Interviewer: Which surface does the binder cover? The target is a ricin B lectin domain-containing protein from Mycena, possibly just one domain of it, with this sequence: MAAPACAILGAFTLVDFQGHVLDVANAVNPVISQTRNPTATTNQQWELATVNNGHAVLASGLSGPQGEVVLGWDTTFNLPNPTFMQALVGPGTDIAFELECVNSTSANFIDGATGLALTAWAAGSGSTISPVTFEFFTGRAQQVWTLEALD

The starting minibinder, 93 residues long, is: MKFKSADELYEIYLEELNEIAKDLSEEKRKILRQLLYAAAQVIYYMAKYPDMREDKFEYLDIVIEKAREVDEKVAKVVEEMKEKFEKDIEEEQ

Predicted complex (target, then binder):
Amino acid sequence: MAAPACAILGAFTLVDFQGHVLDVANAVNPVISQTRNPTATTNQQWELATVNNGHAVLASGLSGPQGEVVLGWDTTFNLPNPTFMQALVGPGTDIAFELECVNSTSANFIDGATGLALTAWAAGSGSTISPVTFEFFTGRAQQVWTLEALD
Amino acid sequence: MKFKSADELYEIYLEELNEIAKDLSEEKRKILRQLLYAAAQVIYYMAKYPDMREDKFEYLDIVIEKAREVDEKVAKVVEEMKEKFEKDIEEEQ
Repeated sequence: MAAPACAILGAFTLVDFQGHVLDVANAVNPVISQTRNPTATTNQQWELATVNNGHAVLASGLSGPQGEVVLGWDTTFNLPNPTFMQALVGPGTDIAFELECVNSTSANFIDGATGLALTAWAAGSGSTISPVTFEFFTGRAQQVWTLEALD
Repeated sequence: MKFKSADELYEIYLEELNEIAKDLSEEKRKILRQLLYAAAQVIYYMAKYPDMREDKFEYLDIVIEKAREVDEKVAKVVEEMKEKFEKDIEEEQ
């Protein structure tokens, strides 16, 4: 099965509707939307891994010899059909994203198991950060992410 | 309304939901409890991030409408949770 047209190889930043980027600030949960650093740091870098059958795992640039750090949500609460979850990273939390291309560089990141989409909240006045959640997919701007290659 | 977690908020309304939904199928009761919990989670995060919550009222309306598609009477419980939150934030002004 072919990779989605908007998928890119190698490291990238994920840019939301407001120009912020997906971030694991200070290498701690939760995942947030943050103003981009002048130089892309590993906490603001991502890579698509394991793109099989149109699905992809989103690995953080924080991954290293100690193991992969992947985007997901907290399965320890064991909700059978989650409908709203905060985004976090972890070694055992894998979302197999279906990338629904909006164009050649942008996508909706949809969890194939739940149908929930990666969503950035609008930042408040004067704030450099906002929450990132998985919410019902509606196609709204908050669910559109631009993949910007680092090079 | 003060609560330490989405679970605490959910539990406040769960007893009423269970009473109203007692004659519904287990499949429907499960879906409605999950939607009540989703509403509780949204409200919890709206309370935690007051400067960023404006557009999440629309998301609460989506959750309520999905509950209404399953059972209109139970959806009113989810609406009550939203309305109580709206009243509480008006009183904080």

Designer: Its second and third helices and the loop between them cover a largely loop-built patch, including the target's aromatic Phe84, Trp121 and Phe136 and charged Glu135 and Arg140. All structures and effects on binding here are computed, not measured. Each round alters the incumbent, the best binder so far.

Interviewer: Do the binder substitutions Tyr45Leu and Glu86Arg tend to improve or spoil binding?

Designer: They improve predicted binding greatly, and both are carried forward. In helix 2, Tyr45 packs against target Phe84, Gln86 and Trp121 and hydrogen-bonds to Gln86. Leucine gives up that bond but keeps the packing, so a compact hydrophobic side chain may suit this aromatic patch. Position 86, in helix 4, has no steady target contact before or after, though the pair's effects can't be separated.

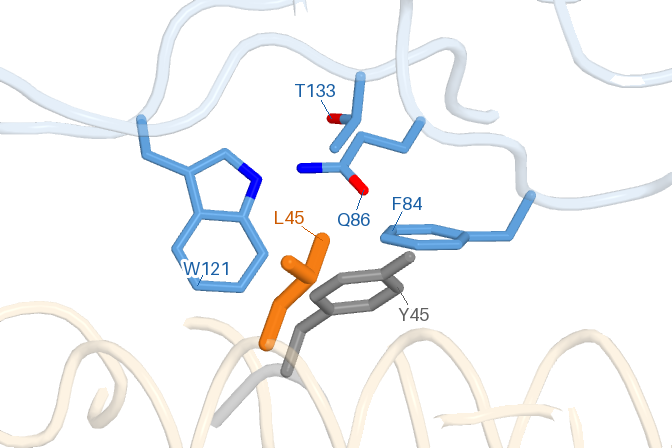
Tyr45Leu beside target Phe84, Gln86 and Trp121, with the old side chain gray, the new one orange and target residues blue. Here and below, any dashes link polar atoms that lie close in one sampled model; the discussion ignores those that don't recur across predictions.

Interviewer: Will the target be bound less tightly after Val63His?

Designer: No, about equally tightly by prediction, so the incumbent stays. Val63, in helix 3, has no steady contact, whereas histidine touches and hydrogen-bonds to target Thr83. Meanwhile, binder Gln34 loses its contact with target Pro82, which may offset the gain.

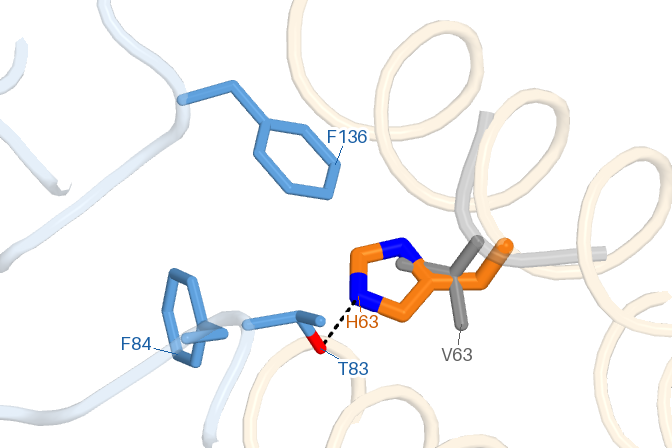
Val63His beside target Thr83, Phe84 and Phe136.

Interviewer: Assuming a variant with Glu11Gln and Gln34Tyr were built, would it beat the incumbent?

Designer: Probably not; it is predicted to fall short. Gln34, in helix 2, lies against target Leu79, Asn81 and Pro82, but tyrosine keeps only Leu79. The ring may fit this loop poorly. Position 11, in helix 1, makes no steady contact either way, though an indirect effect remains possible.

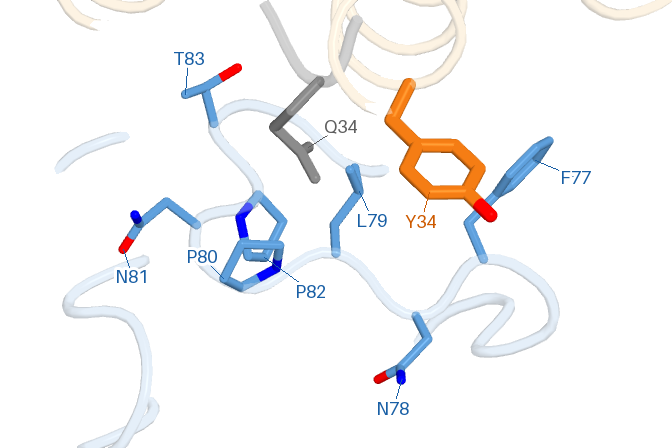
Gln34Tyr beside the target loop containing Leu79, Asn81 and Pro82.

Interviewer: Do Lys56Met and Tyr59Arg tend to help or harm binding?

Designer: They harm it badly in the prediction. Both lie in helix 3. Lys56 rests on target Trp121 and forms a salt bridge with Glu135, near the like-charged Arg140. Tyr59 packs against target Phe84, Glu135 and Phe136 and hydrogen-bonds to the backbone of Thr83 and Phe136. The variant can't be placed confidently, so its contacts are unknown. Losing the charge, the ring or both could be responsible.

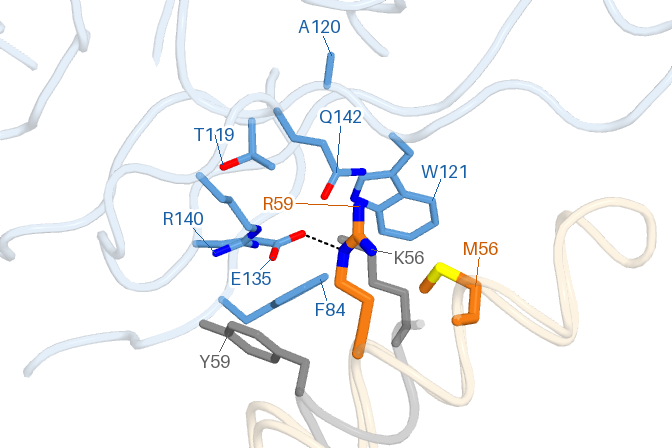
Lys56Met and Tyr59Arg with target Phe84, Trp121, Glu135 and Arg140.

Interviewer: Will binding be weaker after Leu35Phe and Tyr59Phe?

Designer: Yes, it is expected to be much weaker. Position 35, in helix 2, touches target Thr83 with either side chain. Phe59 still meets target Phe84 and Phe136, but loses the Glu135 contact and, lacking a hydroxyl, the backbone hydrogen bonds. That suggests the hydroxyl matters, although the bulkier Phe35 may contribute.

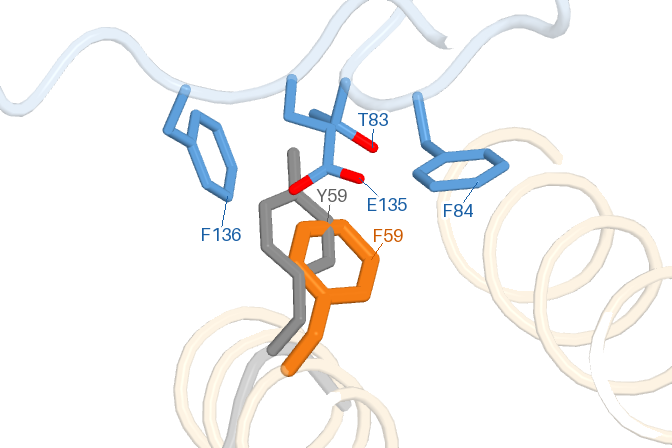
Tyr59Phe among target Thr83, Phe84, Glu135 and Phe136.

Interviewer: If Gln34Lys were built, would it outdo the incumbent?

Designer: Probably not; its modelled binding is weaker. Lysine keeps target Leu79 and adds a hydrogen bond to the Pro80 backbone, but loses Asn81 and Pro82. As with tyrosine, the glutamine's broader fit along this loop seems worth more than what replaces it.

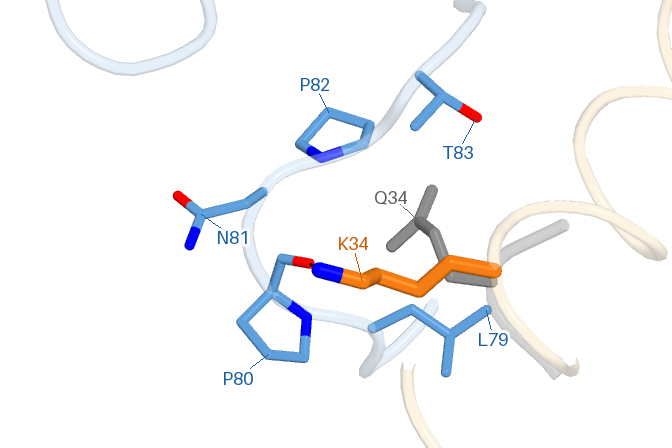
Gln34Lys beside target Leu79, Pro80, Asn81 and Pro82.

Interviewer: Do Leu35Tyr and Lys56Tyr tend to improve or spoil binding?

Designer: They spoil predicted binding severely, and the binder adopts a different pose. Position 35 moves from target Thr83 to Phe84. Position 56 leaves target Trp121 and the Glu135 salt bridge for Ile129. Lost charge or added bulk could each dislodge the binder.

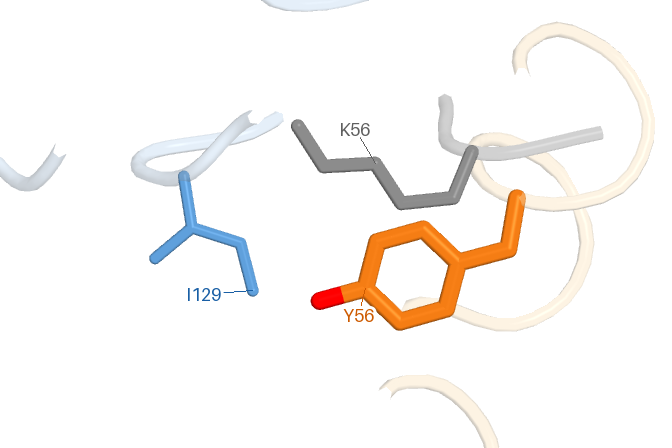
Lys56Tyr near target Ile129, with the old binder overlaid on the new pose.

Interviewer: Will the target be held less tightly after Met52Ser?

Designer: No, more tightly according to the model, and this becomes the incumbent. In the binder's connecting loop, Met52 touches target Ala123 and Ser130. Serine instead sits against Trp121 and hydrogen-bonds to the Ala122 backbone. Binder Asp51 also gains a backbone-to-backbone hydrogen bond with target Gly124, while binder Ile62 loses target Phe136. A small polar residue seems to let the two loops settle together.

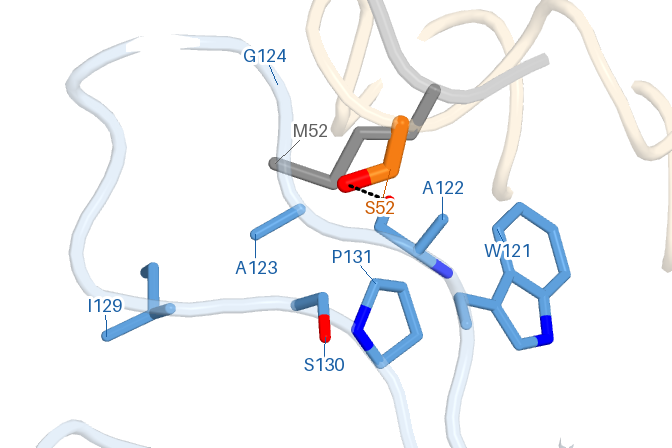
Met52Ser beside target Trp121, Ala122, Ala123, Gly124 and Ser130.

Interviewer: Would a Met46Trp variant beat the incumbent?

Designer: Probably not; it is predicted to fall far short. Both side chains, in helix 2, pack against target Trp121. Binder Tyr49 and Ile62 gain contacts with target Ile129 and Phe136, respectively, while binder Lys56 loses a hydrogen bond to target Gln142. These changes hardly explain so large a drop, though the rigid ring may fit less well than flexible methionine.

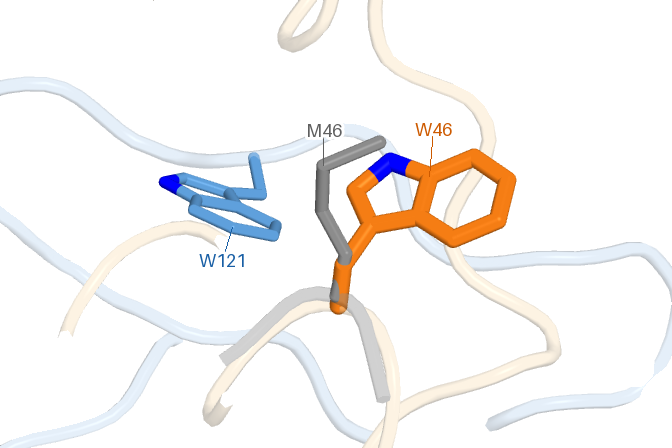
Met46Trp beside target Trp121.

Interviewer: Do Met46Ala and Val63His tend to strengthen or weaken binding?

Designer: They weaken it sharply in the model. Ala46 only grazes target Trp121. His63 hydrogen-bonds to target Thr83, where valine just brushed Phe136. Binder Leu45 loses target Gln86, and binder Asp51 and Asp55 lose hydrogen bonds to target Gly124 and Gln142, respectively, though Asp51 still touches Gly124. Since Val63His alone was neutral on an earlier incumbent, I suspect the lost methionine packing.

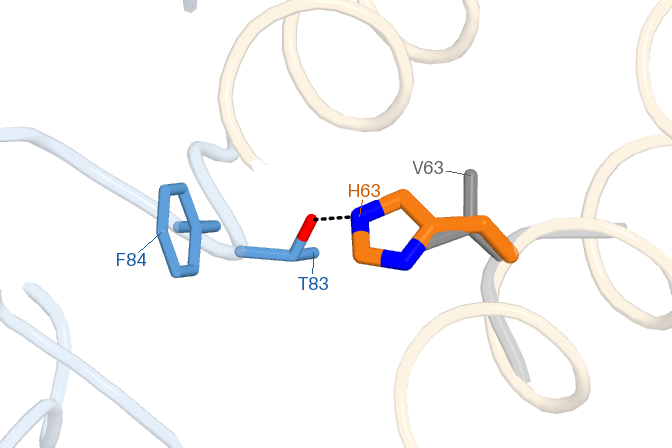
Val63His near target Thr83 and Phe84, with the old binder overlaid on the new pose.

Interviewer: Will binding be looser after Tyr37Phe and Leu45Ala?

Designer: Yes, far looser by prediction, with no reliable placement for the variant. In the incumbent, helix 2 sets Tyr37 against target Phe77 and Leu79, and Leu45 against Phe84, Gln86 and Trp121. Alanine may be too short to fill that space, but removal of the Tyr37 hydroxyl isn't tested separately.

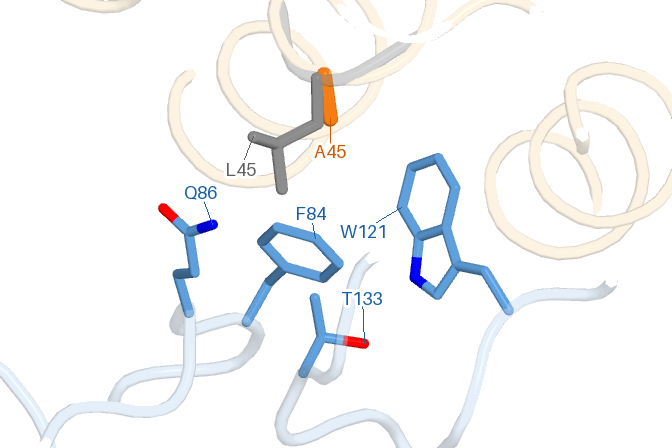
Leu45Ala with target Phe84, Gln86 and Trp121, the variant overlaid on the earlier design's pose.

Interviewer: Assuming Leu35Phe and Lys56Ala were built together, would they beat the incumbent?

Designer: Probably not; expected binding is far weaker, and the pose shifts. Position 35 trades target Thr83 and Phe136 for Phe84. Ala56 holds no steady contact, giving up target Trp121, Glu135 and Gln142. Binder Leu45, Met46 and Tyr59 lose interactions too. Every neutral replacement at 56 so far accompanies a large drop, suggesting the charge matters, but each comes with another substitution.

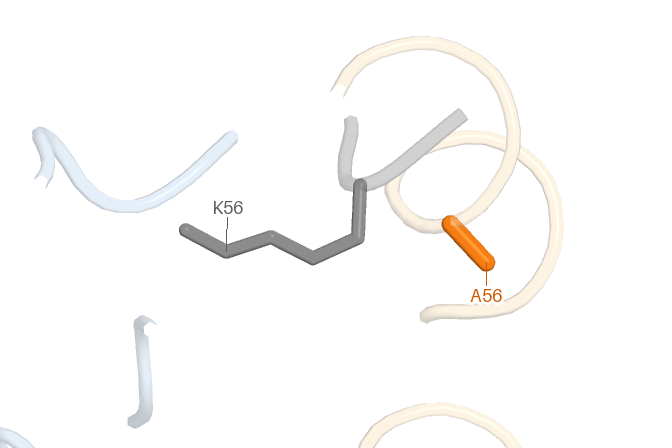
Lys56Ala, with the old binder overlaid on the new pose and no target residue close enough to draw.

Interviewer: Do Ala38Asp and Lys56Arg tend to improve or spoil binding?

Designer: They improve predicted binding, and both enter the incumbent. Ala38, in helix 2, scarcely reaches target Thr83 and Phe84. Aspartate packs against these and Pro82, and hydrogen-bonds to Thr83's side chain and backbone. Arg56 retains target Trp121 and the Glu135 salt bridge, still near Arg140, but drops the Gln142 bond. Binder Tyr49 and Ile62 gain target Ile129 and Phe136, respectively, while Tyr37 loses target Leu79. Aspartate's new bonds are a plausible cause, though neither substitution is isolated.

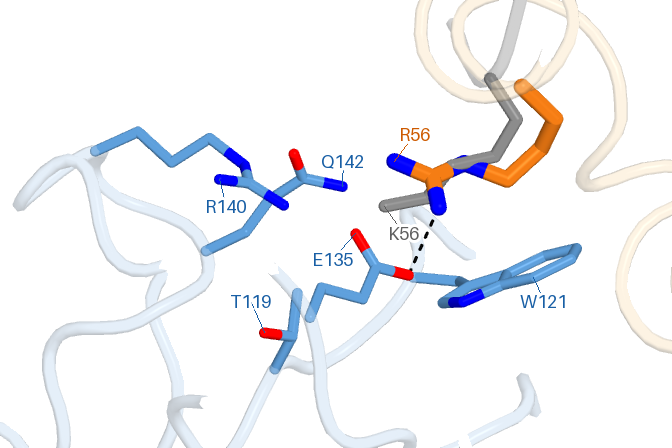
Lys56Arg among target Trp121, Glu135, Arg140 and Gln142.

Interviewer: Will the target be bound less tightly after Gln41Val and Val63Arg?

Designer: Yes, much less tightly in the model. Gln41, in helix 2, packs against target Phe84 and hydrogen-bonds to its backbone; valine can only pack. Position 63 just brushes target Thr83 either way. Binder Gln34 gains target Asn81, but Leu35 loses target Thr83, Asp38 loses its bond to that residue's backbone, and Leu45 loses target Phe84. Removing the glutamine may unsettle helix 2, although the arginine could share responsibility.

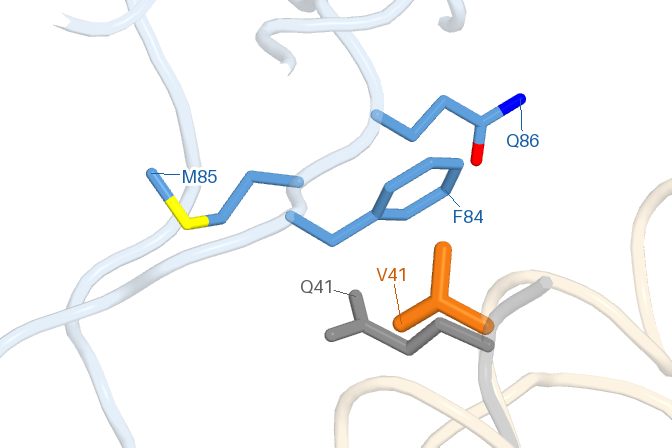
Gln41Val beside target Phe84, Met85 and Gln86.

Interviewer: If Tyr59Trp were built, would it surpass the incumbent?

Designer: Probably not; it is predicted to bind less well. Tryptophan packs against target Thr83 and Phe84, but loses Glu135, Phe136 and the backbone hydrogen bonds. This lone substitution suggests that an aromatic ring is not enough without a well-placed hydroxyl.

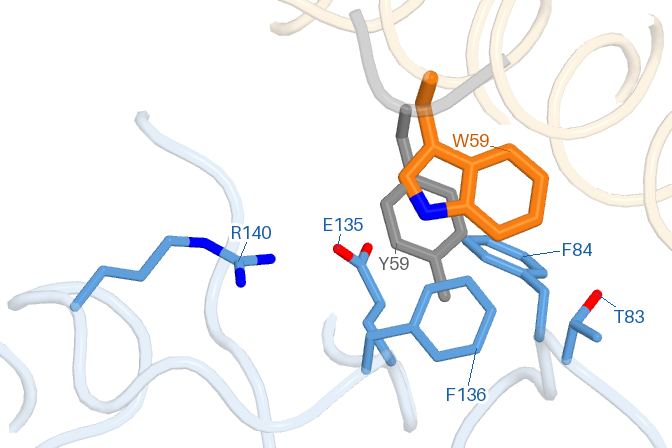
Tyr59Trp among target Thr83, Phe84, Glu135 and Phe136.

Interviewer: Do Lys30Val and Ser52Tyr tend to help or harm binding?

Designer: They harm computed binding. Position 30, in helix 2, touches target Pro80 either way. Tyr52 spreads across target Trp121 through Gly124 but loses serine's bond to the Ala122 backbone. Binder Asp51 gains packing against target Gly124, while Leu35 and Asp38 lose target Thr83 and Phe84, respectively. As with methionine, bulk at 52 seems less useful than that bond, though Val30 may also matter.

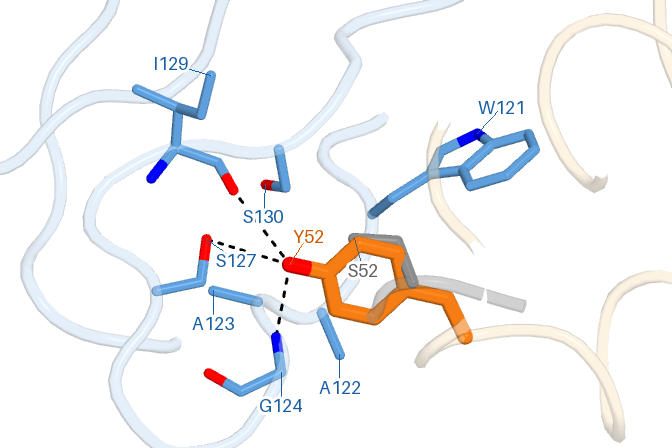
Ser52Tyr beside target Trp121, Ala122, Ala123 and Gly124.

Interviewer: Which design comes out best overall?

Designer: The one carrying Ala38Asp, Tyr45Leu, Met52Ser, Lys56Arg and Glu86Arg. Its modelled interface is confident, and its predicted binding is far better than the starting design's. Its sequence is: MKFKSADELYEIYLEELNEIAKDLSEEKRKILRQLLYDAAQVIYLMAKYPDSREDRFEYLDIVIEKAREVDEKVAKVVEEMKEKFRKDIEEEQ

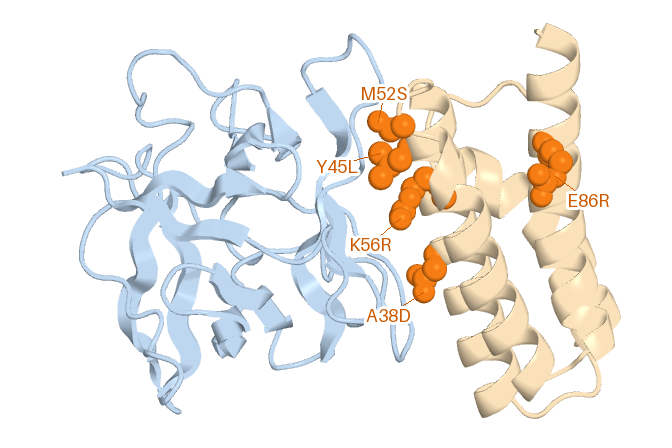
The whole final complex, with the target pale blue, the binder pale orange and side chains that differ from the start as orange spheres.

Interviewer: What does this target want from a binder?

Designer: The predictions favor medium-sized hydrophobic side chains on its aromatic patch: binder Leu45 against target Phe84 and Trp121, and Met46 against Trp121. Around them, they favor polar groups that reach the target's backbone: Asp38 to Thr83, Gln41 to Phe84, Ser52 to Ala122, and Tyr59 to Thr83 and Phe136. They also favor a positive charge at binder position 56, facing target Glu135, and glutamine at 34, along the target's Leu79 to Pro82 loop.

They discourage large rings at binder positions 34, 35, 46 and 52, alanine at 45 or 46, a neutral residue at 56, and replacing Tyr59. The evidence is firmest for Gln34, Met46, Ser52 and Tyr59, where single substitutions test the choice; the rest is inferred from pairs.